A nanobody against steroid Delta-isomerase

A tryptophan in a loop is the most distinctive residue of this site on steroid Delta-isomerase from Sterolibacterium. The site also takes in valines and methionines on strands, a helix bearing alanines and a methionine, and a loop with consecutive prolines.

The target sequence is: MPSSEEMKAAMRSYVERLNAADLEGVLALFTDDATVEDPVGAGVHSGAEAVRAFYAMAIASGARLSIVGPQRGSTSDAAAMALDVLVAPPGAPTMKVGVIETMRFNEAGKIVEMRAYWGPEDMAPAD

The starting nanobody is: QVQLQESGGGLVQPGGSLRLSCAASGTNVKNGLFGWYRQAPGKERELVASIMRDLFITYAESVEGRFTISRDNVKNTLYLQMNSLKPEDTAMYYCRDYVHESWGQGTQVTVSS

Predicted complex (target, then binder):
């Protein structure tokens, strides 16, 4: 099992790699059968191909992630962080989404599940 | 291999309506980032509308309130509903898949008074 601090470090790597538009580096943090749900309730991206497509789309949208406030690990296999996410599709005003993300990890410290919590009131024009 | 095929253009009078379609293959409209662009003669292509997973929809100021982007996930097709058309909307209209940097061949819209 990864330690609480190892899980926090993996979440920081996730943010850094996404901000660098490093798709392969992001995917290397995940297992091949991982799931992503963002936001919770909008459908699950399951498996390597679907997870790749989700993060490729996020990168194409110009996503910029900032960790805000504390990261939290656990005494088990899950961790959480709060993010501000900027998205700027071409020709559109930049939007800011306030997100809480949770991640679950396997014994090797790879992400097996990511869930992002946000609703309509958490999204607003960034400027 | 991504292929995008636009259809639904034509000649219409001012104030009329048209619905453009963009049939996609090799890409999934449900979970992607797509847009409609237009290009009038002698001008650069300009963004008209974009859609990301129904969560983020944007419009150019010149078309807001008149045009609606949408999709049908079963048919894997992107749409542009164009109402209250004006002569200045005359252009070749293209759909784009941003993730794969792919364009359709375009469909002509002509609004003639």
């Amino acid at each position: 099992m990864p330690s609480s601090e190892e899980m926090k470090a993996a979440m920081r790597s996730y943010v850094e790699r996404l901000n660098a538009a490093d798709l392969e580096g992001v995917l290397a943090l995940f297992t091949d059968d991982a799931t992503v749900e963002d936001p919770v309730g909008a459908g699950v991206h399951s498996g390597a191909e679907a997870v790749r497509a989700f993060y490729a789309m996020a990168i194409a949208s110009g996503a910029r992630l900032s960790i805000v406030g504390p990261q939290r690990g656990s005494t088990s296999d899950a961790a959480a962080m709060a993010l501000d996410v900027l998205v700027a599709p071409p020709g559109a005003p930049t939007m800011k989404v306030g997100v809480i993300e949770t991640m679950r990890f396997n014994e090797a410290g790879k992400i097996v599940e990511m869930r992002a919590y946000w609703g309509p009131e958490d999204m607003a024009p960034a400027d | 291999q991504v292929q995008l095929q636009e259809s639904g253009g034509g000649l219409v009078q001012p104030g009329g309506s048209l619905r453009l379609s963009c049939a996609a293959s090799g890409t999934n409209v449900k979970n992607g980032l797509f847009g409609w662009y237009r290009q009038a003669p002698g001008k650069e292509r300009e963004l008209v509308a974009s859609i990301m997973r129904d969560l983020f929809i944007t419009y150019a100021e010149s078309v807001e309130g008149r045009f609606t982007i949408s999709r049908d996930n079963v048919k894997n097709t992107l749409y542009l509903q164009m109402n209250s058309l004006k002569p200045e909307d005359t252009a070749m209209y293209y759909c784009r898949d941003y993730v794969h940097e792919s364009w359709g061949q375009g469909t002509q819209v002509t609004v003639s008074s």

Numbering runs sequentially along each chain and follows no antibody scheme. In the starting complex, the binder's CDR2 meets target Trp118 and the strands, CDR1 and CDR3 reach the helix, and CDR3 and the framework touch target Pro90. All structures and changes in binding described here are computational predictions, not experimental observations. Each mutant is made from, and compared with, the parent sequence, meaning the best design up to that point.

Phenylalanine in place of Ser50 in CDR2 leaves predicted binding about the same. The serine only grazes target Pro90, whereas the ring rests on target Pro89, and binder Leu47 and Leu55 gain contacts with target Ala92 and Pro39, respectively. The added packing brings no evident benefit, and the serine stays.

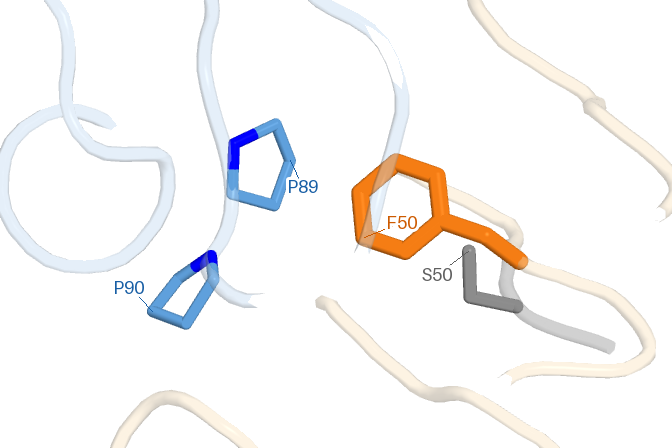
Phenylalanine (orange) in place of binder Ser50 (gray), with target Pro89 and Pro90 (blue). Each close-up shows one of several predicted models, with close polar atoms joined by dashes; some don't hold up in repeat predictions, and the text doesn't count them.

Methionine in place of Arg53 in CDR2 is predicted to strengthen binding. The arginine hydrogen-bonds to the backbone of target Asp38 and lies against target Met57. Methionine keeps only the latter contact, while binder Asn31 gains a hydrogen bond to target His45. An uncharged side chain may be easier to bury beside a methionine. This mutant becomes the parent sequence.

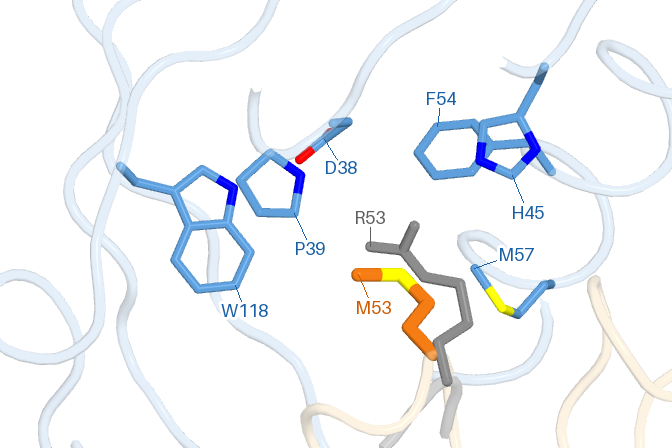
Methionine in place of binder Arg53, with target Asp38, His45 and Met57.

With aspartate in place of Leu33 in CDR1, predicted binding is much weaker. The leucine spans target Ala60, Ser61 and Pro90, linking the helix to the proline loop. The mutant cannot be placed reliably, so its contacts are unknown, but a carboxylate would probably lose water here with little compensation. The leucine is retained.

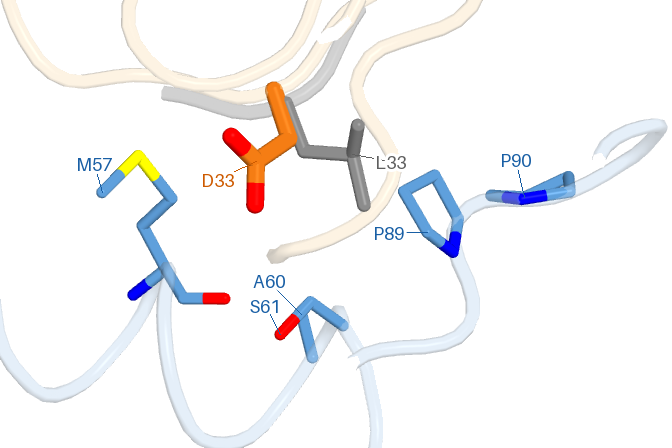
Aspartate in place of binder Leu33, laid onto the earlier design's pose, with target Ala60, Ser61 and Pro90.

A mutant with leucine in place of Gly32 and methionine in place of Leu33 in CDR1, plus isoleucine in place of Tyr98 in CDR3, comes out far behind in the prediction. In the parent sequence, the glycine just brushes target Met57, and both Leu33 and Tyr98 meet target Pro90. No dependable arrangement emerges for the mutant, and the loss cannot be assigned to any one replacement. None is kept.

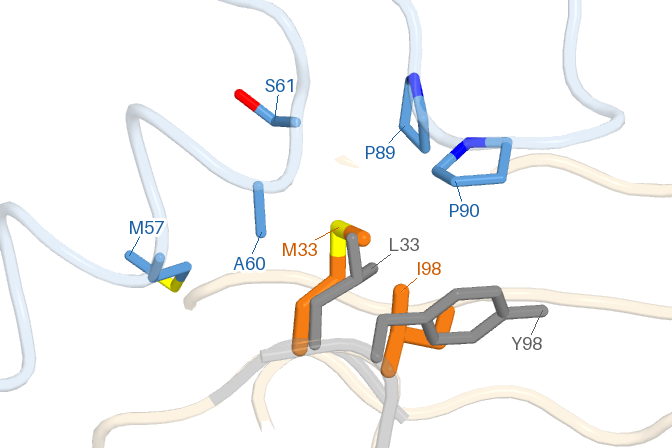
Methionine and isoleucine in place of binder Leu33 and Tyr98, with target Ala60, Ser61 and Pro90.

Asparagine in place of Phe56 in CDR2 is predicted to weaken binding. The ring lies among target Val87, Val97, Trp118 and Met123, of which the small polar amide reaches only Met123. New contacts elsewhere, including a hydrogen bond from binder Tyr37 to the backbone of target Pro90, apparently do not make up for vacating this hydrophobic patch. Phe56 stays.

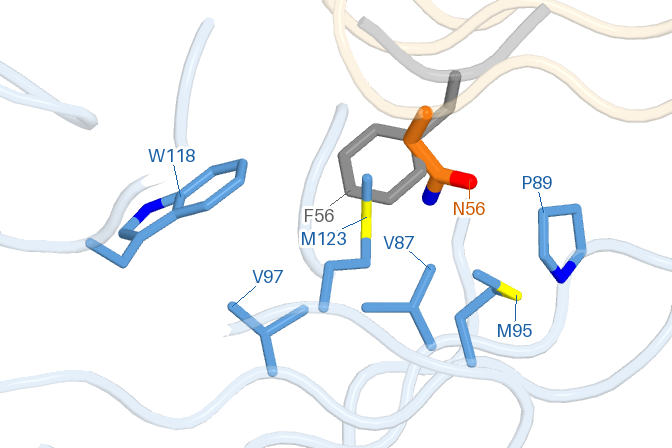
Asparagine in place of binder Phe56, with target Val87, Val97, Trp118 and Met123.

Aspartate in place of Asn31 in CDR1, phenylalanine in place of Leu33 and tyrosine in place of Phe56 together make predicted binding much weaker. The original residues hydrogen-bond to target His45, bridge the helix and proline loop, and fill the Trp118 patch, respectively. Added charge, bulk or polarity could each interfere, but the modelled complex is too uncertain to say which. The parent sequence stands.

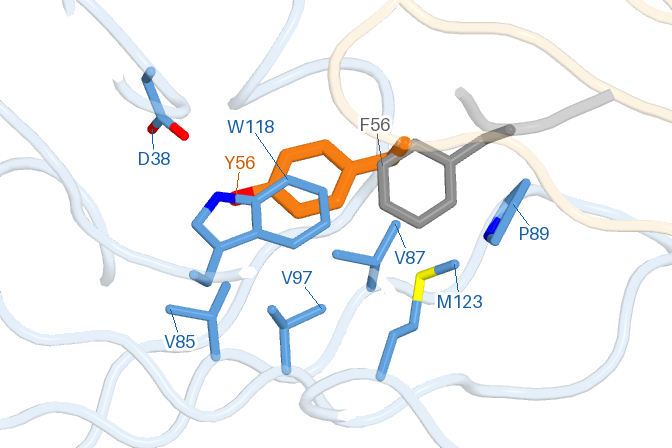
Tyrosine in place of binder Phe56, with target Val87, Val97, Trp118 and Met123.

With phenylalanine in place of Lys30 in CDR1, and isoleucine in place of Leu55 and serine in place of Thr58 in CDR2, the mutant comes out ahead in the prediction. The lysine has no lasting partner, whereas the ring lies against target Gly43 and His45. Isoleucine keeps the leucine's contacts with target Pro39 and Trp118 and adds Met123. Serine trades packing against target Ala92 for a hydrogen bond to the backbone of target Gly91. Any of these could contribute, and all three enter the parent sequence.

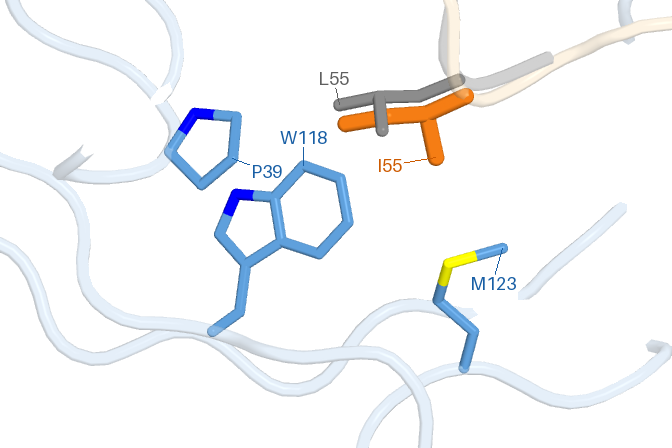
Isoleucine in place of binder Leu55, with target Pro39, Trp118 and Met123.

Tyrosine in place of Leu33, valine in place of Ser50 and isoleucine in place of Phe56 are predicted to weaken binding greatly. The tyrosine still meets the helix but touches target Pro89 instead of Pro90. Valine cannot make the hydrogen bond that Ser50 now donates to the backbone of target Pro90, and isoleucine retains only target Met123 from the phenylalanine's broad patch. The losses may add up, and the mutant is set aside.

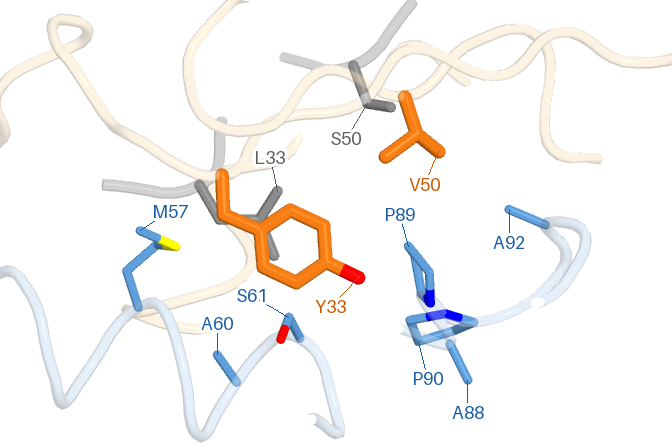
Tyrosine and valine in place of binder Leu33 and Ser50, with target Ala60, Ser61, Pro89 and Pro90.

Lysine in place of Ile55 comes out behind in the prediction. It still lies along target Trp118 but loses Pro39 and Met123, although binder Met53 gains a contact with target Asp38. A branched hydrocarbon seems to suit this nonpolar surface better than a flexible, charged chain. Ile55 remains.

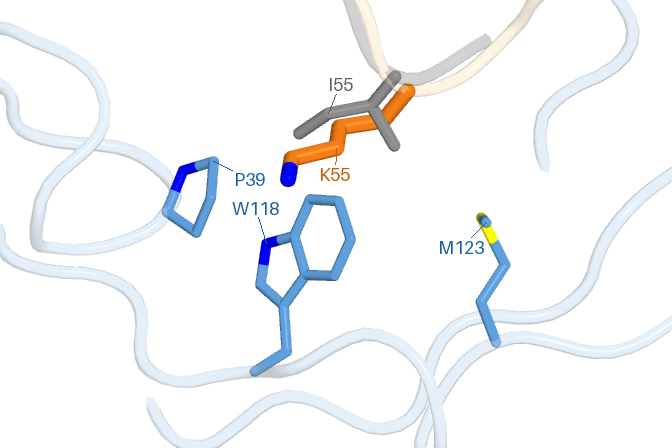
Lysine in place of binder Ile55, with target Pro39, Trp118 and Met123.

With alanine in place of Asn31 and phenylalanine in place of Tyr98, predicted binding is stronger. Alanine gives up the hydrogen bond to target His45 but stays against target Ala53, and the new ring meets target Pro90 as the old one does. No new contact explains the gain, though shedding polar groups may lower the cost of excluding water. Both replacements are carried forward.

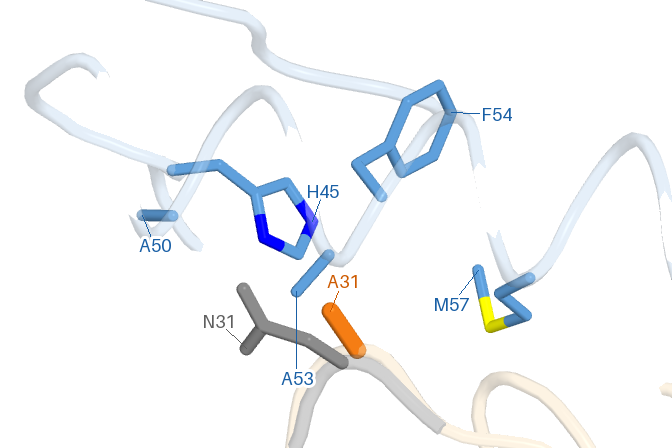
Alanine in place of binder Asn31, with target His45 and Ala53.

Methionine in place of Gly32 is predicted to weaken binding greatly. Glycine skims target Met57, and the much longer methionine makes only glancing contact with target Ala53 and Met57. The hydrogen bond from binder Ser58, which in the current parent sequence goes to the backbone of target Pro90, moves to Gly91. These small differences do not explain the loss; perhaps CDR1 needs the compactness or backbone freedom of glycine, which is kept.

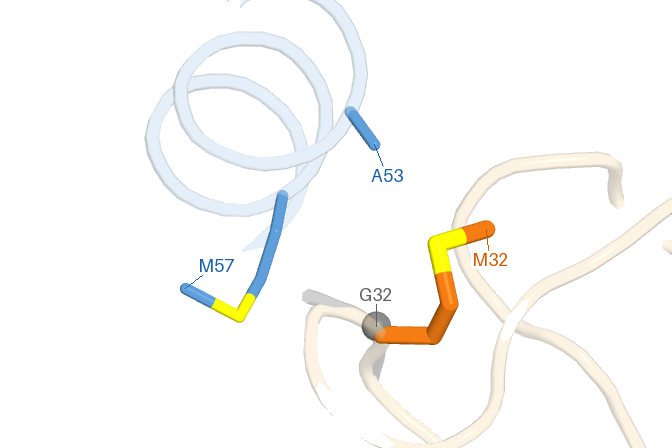
Methionine in place of binder Gly32, with target Ala53 and Met57.

Leucine in place of Phe30, glycine in place of Ala31 and serine in place of Leu33 put the mutant far behind in the prediction. Leucine preserves the contacts with target Gly43 and His45, but glycine loses target Ala53 and serine finds no stable partner. The binder shifts, making some new contacts while its Leu47 and Ser50 lose their hold on target Pro90 and its Met52 leaves target Met57. The smaller CDR1 side chains may no longer seat it in the same way. None is adopted.

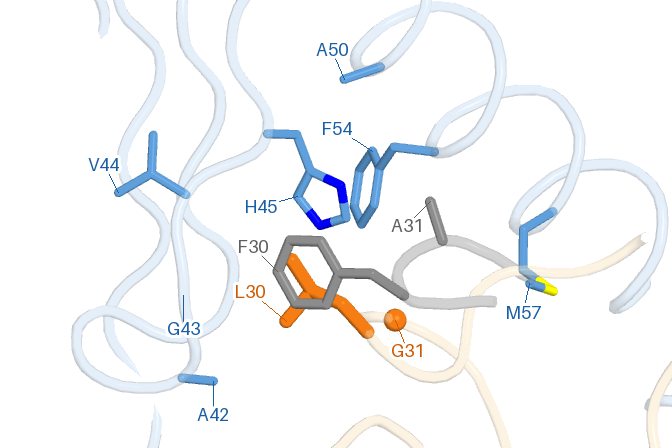
Leucine and glycine in place of binder Phe30 and Ala31, with target Gly43, His45 and Met57.

With arginine in place of Gly32 and alanine in place of Ser58, predicted binding is much weaker. Arginine scarcely reaches target Ala53 and Met57, and binder Ala31 loses its contact with Ala53. The new alanine lies against target Gly91 and Ala92 without the serine's hydrogen bond. The result resembles that of methionine at position 32, although the two replacements are not separated here. The parent sequence is unchanged.

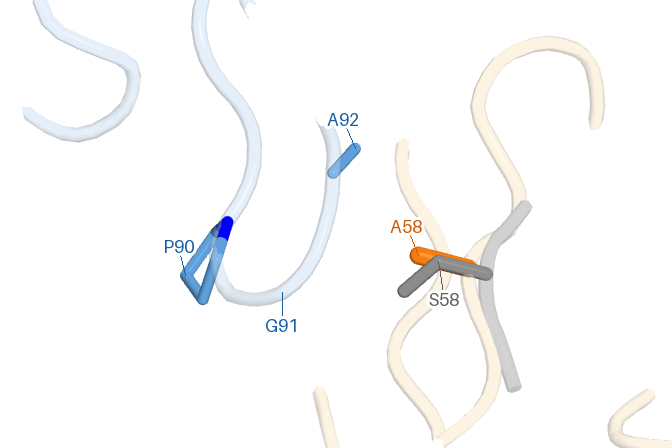
Alanine in place of binder Ser58, with target Pro90, Gly91 and Ala92.

Valine in place of both Met53 and Ser58 is predicted to weaken binding. Binder Val53 still touches target Met57, while Val58 rests against target Gly91 and Ala92 and forfeits the hydrogen bond to Pro90. Either that loss or a poorer fit of the short, branched side chains could be responsible. Neither valine is kept.

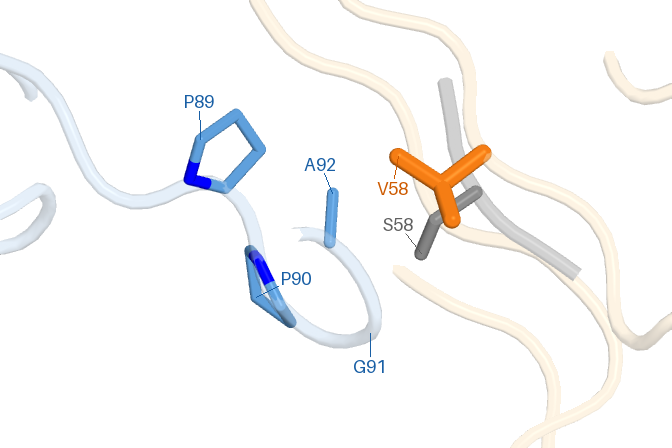
Valine in place of binder Ser58, with target Pro90, Gly91 and Ala92.

Phenylalanine in place of Ser58 comes out about level in the prediction. It too gives up the hydrogen bond and lies against target Gly91 and Ala92. The bond therefore seems dispensable, at least when a large ring takes its place, which hints that positions 32 and 53 matter in the preceding pairs. Ser58 stays.

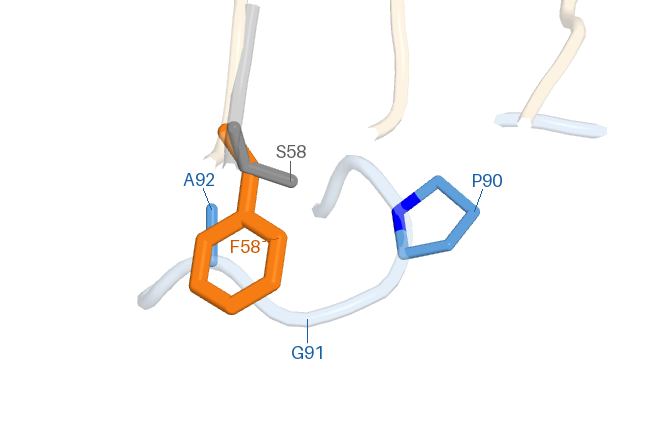
Phenylalanine in place of binder Ser58, with target Pro90, Gly91 and Ala92.

Methionine in place of Phe30, with tyrosine in place of both Leu33 and Phe56, makes predicted binding much weaker. The binder moves, and its Met30 has no steady partner. Its Tyr33 leaves the helix for target Pro89, Ala92 and Met95 and a hydrogen bond to the backbone of target Pro93. Its Tyr56 keeps only target Met95 and Met123. The hydroxyl-bearing rings may fit poorly in the original arrangement, but no single cause is isolated, and the mutant is dropped.

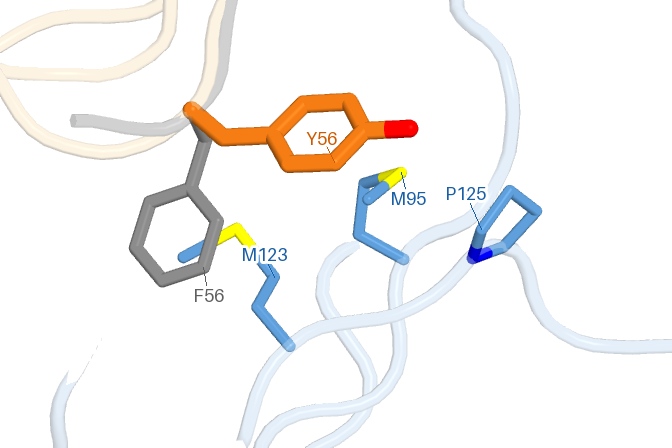
Tyrosine in place of binder Phe56, with the old binder laid onto the new pose beside target Met95, Met123 and Pro125.

The best design overall carries Phe30, Ala31, Met53, Ile55, Ser58 and Phe98. Its predicted binding is much stronger than that of the starting nanobody, and its interface is modelled with confidence.

Its sequence is: QVQLQESGGGLVQPGGSLRLSCAASGTNVFAGLFGWYRQAPGKERELVASIMMDIFISYAESVEGRFTISRDNVKNTLYLQMNSLKPEDTAMYYCRDFVHESWGQGTQVTVSS

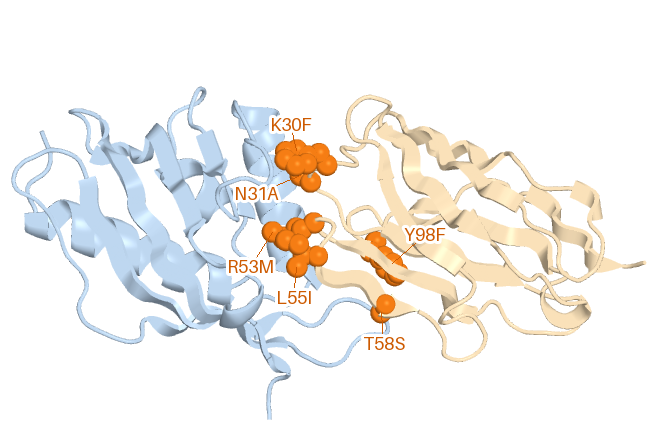
The whole final complex, with the target pale blue, the binder pale orange and the side chains that differ from the start as orange spheres.

The predictions favor a largely nonpolar binding surface with closely matched shapes. Binder Phe56 covers the hydrophobic patch around target Trp118, with Ile55 beside it, while binder Leu33 bridges the helix and proline loop next to a glycine at position 32. Single replacements support each of these choices, as they do methionine over arginine at position 53, against target Met57. Phenylalanines at binder positions 30 and 98 and alanine at 31 are favored as parts of combinations. Binder serines 50 and 58 hydrogen-bond to the proline loop's backbone, though each position tolerates phenylalanine in the setting tried. The predictions argue against charge at positions 33, 53 and 55, a long side chain at 32 and a small polar one at 56, and no mutant that gives up Gly32, Leu33 or Phe56 keeps pace with its parent sequence.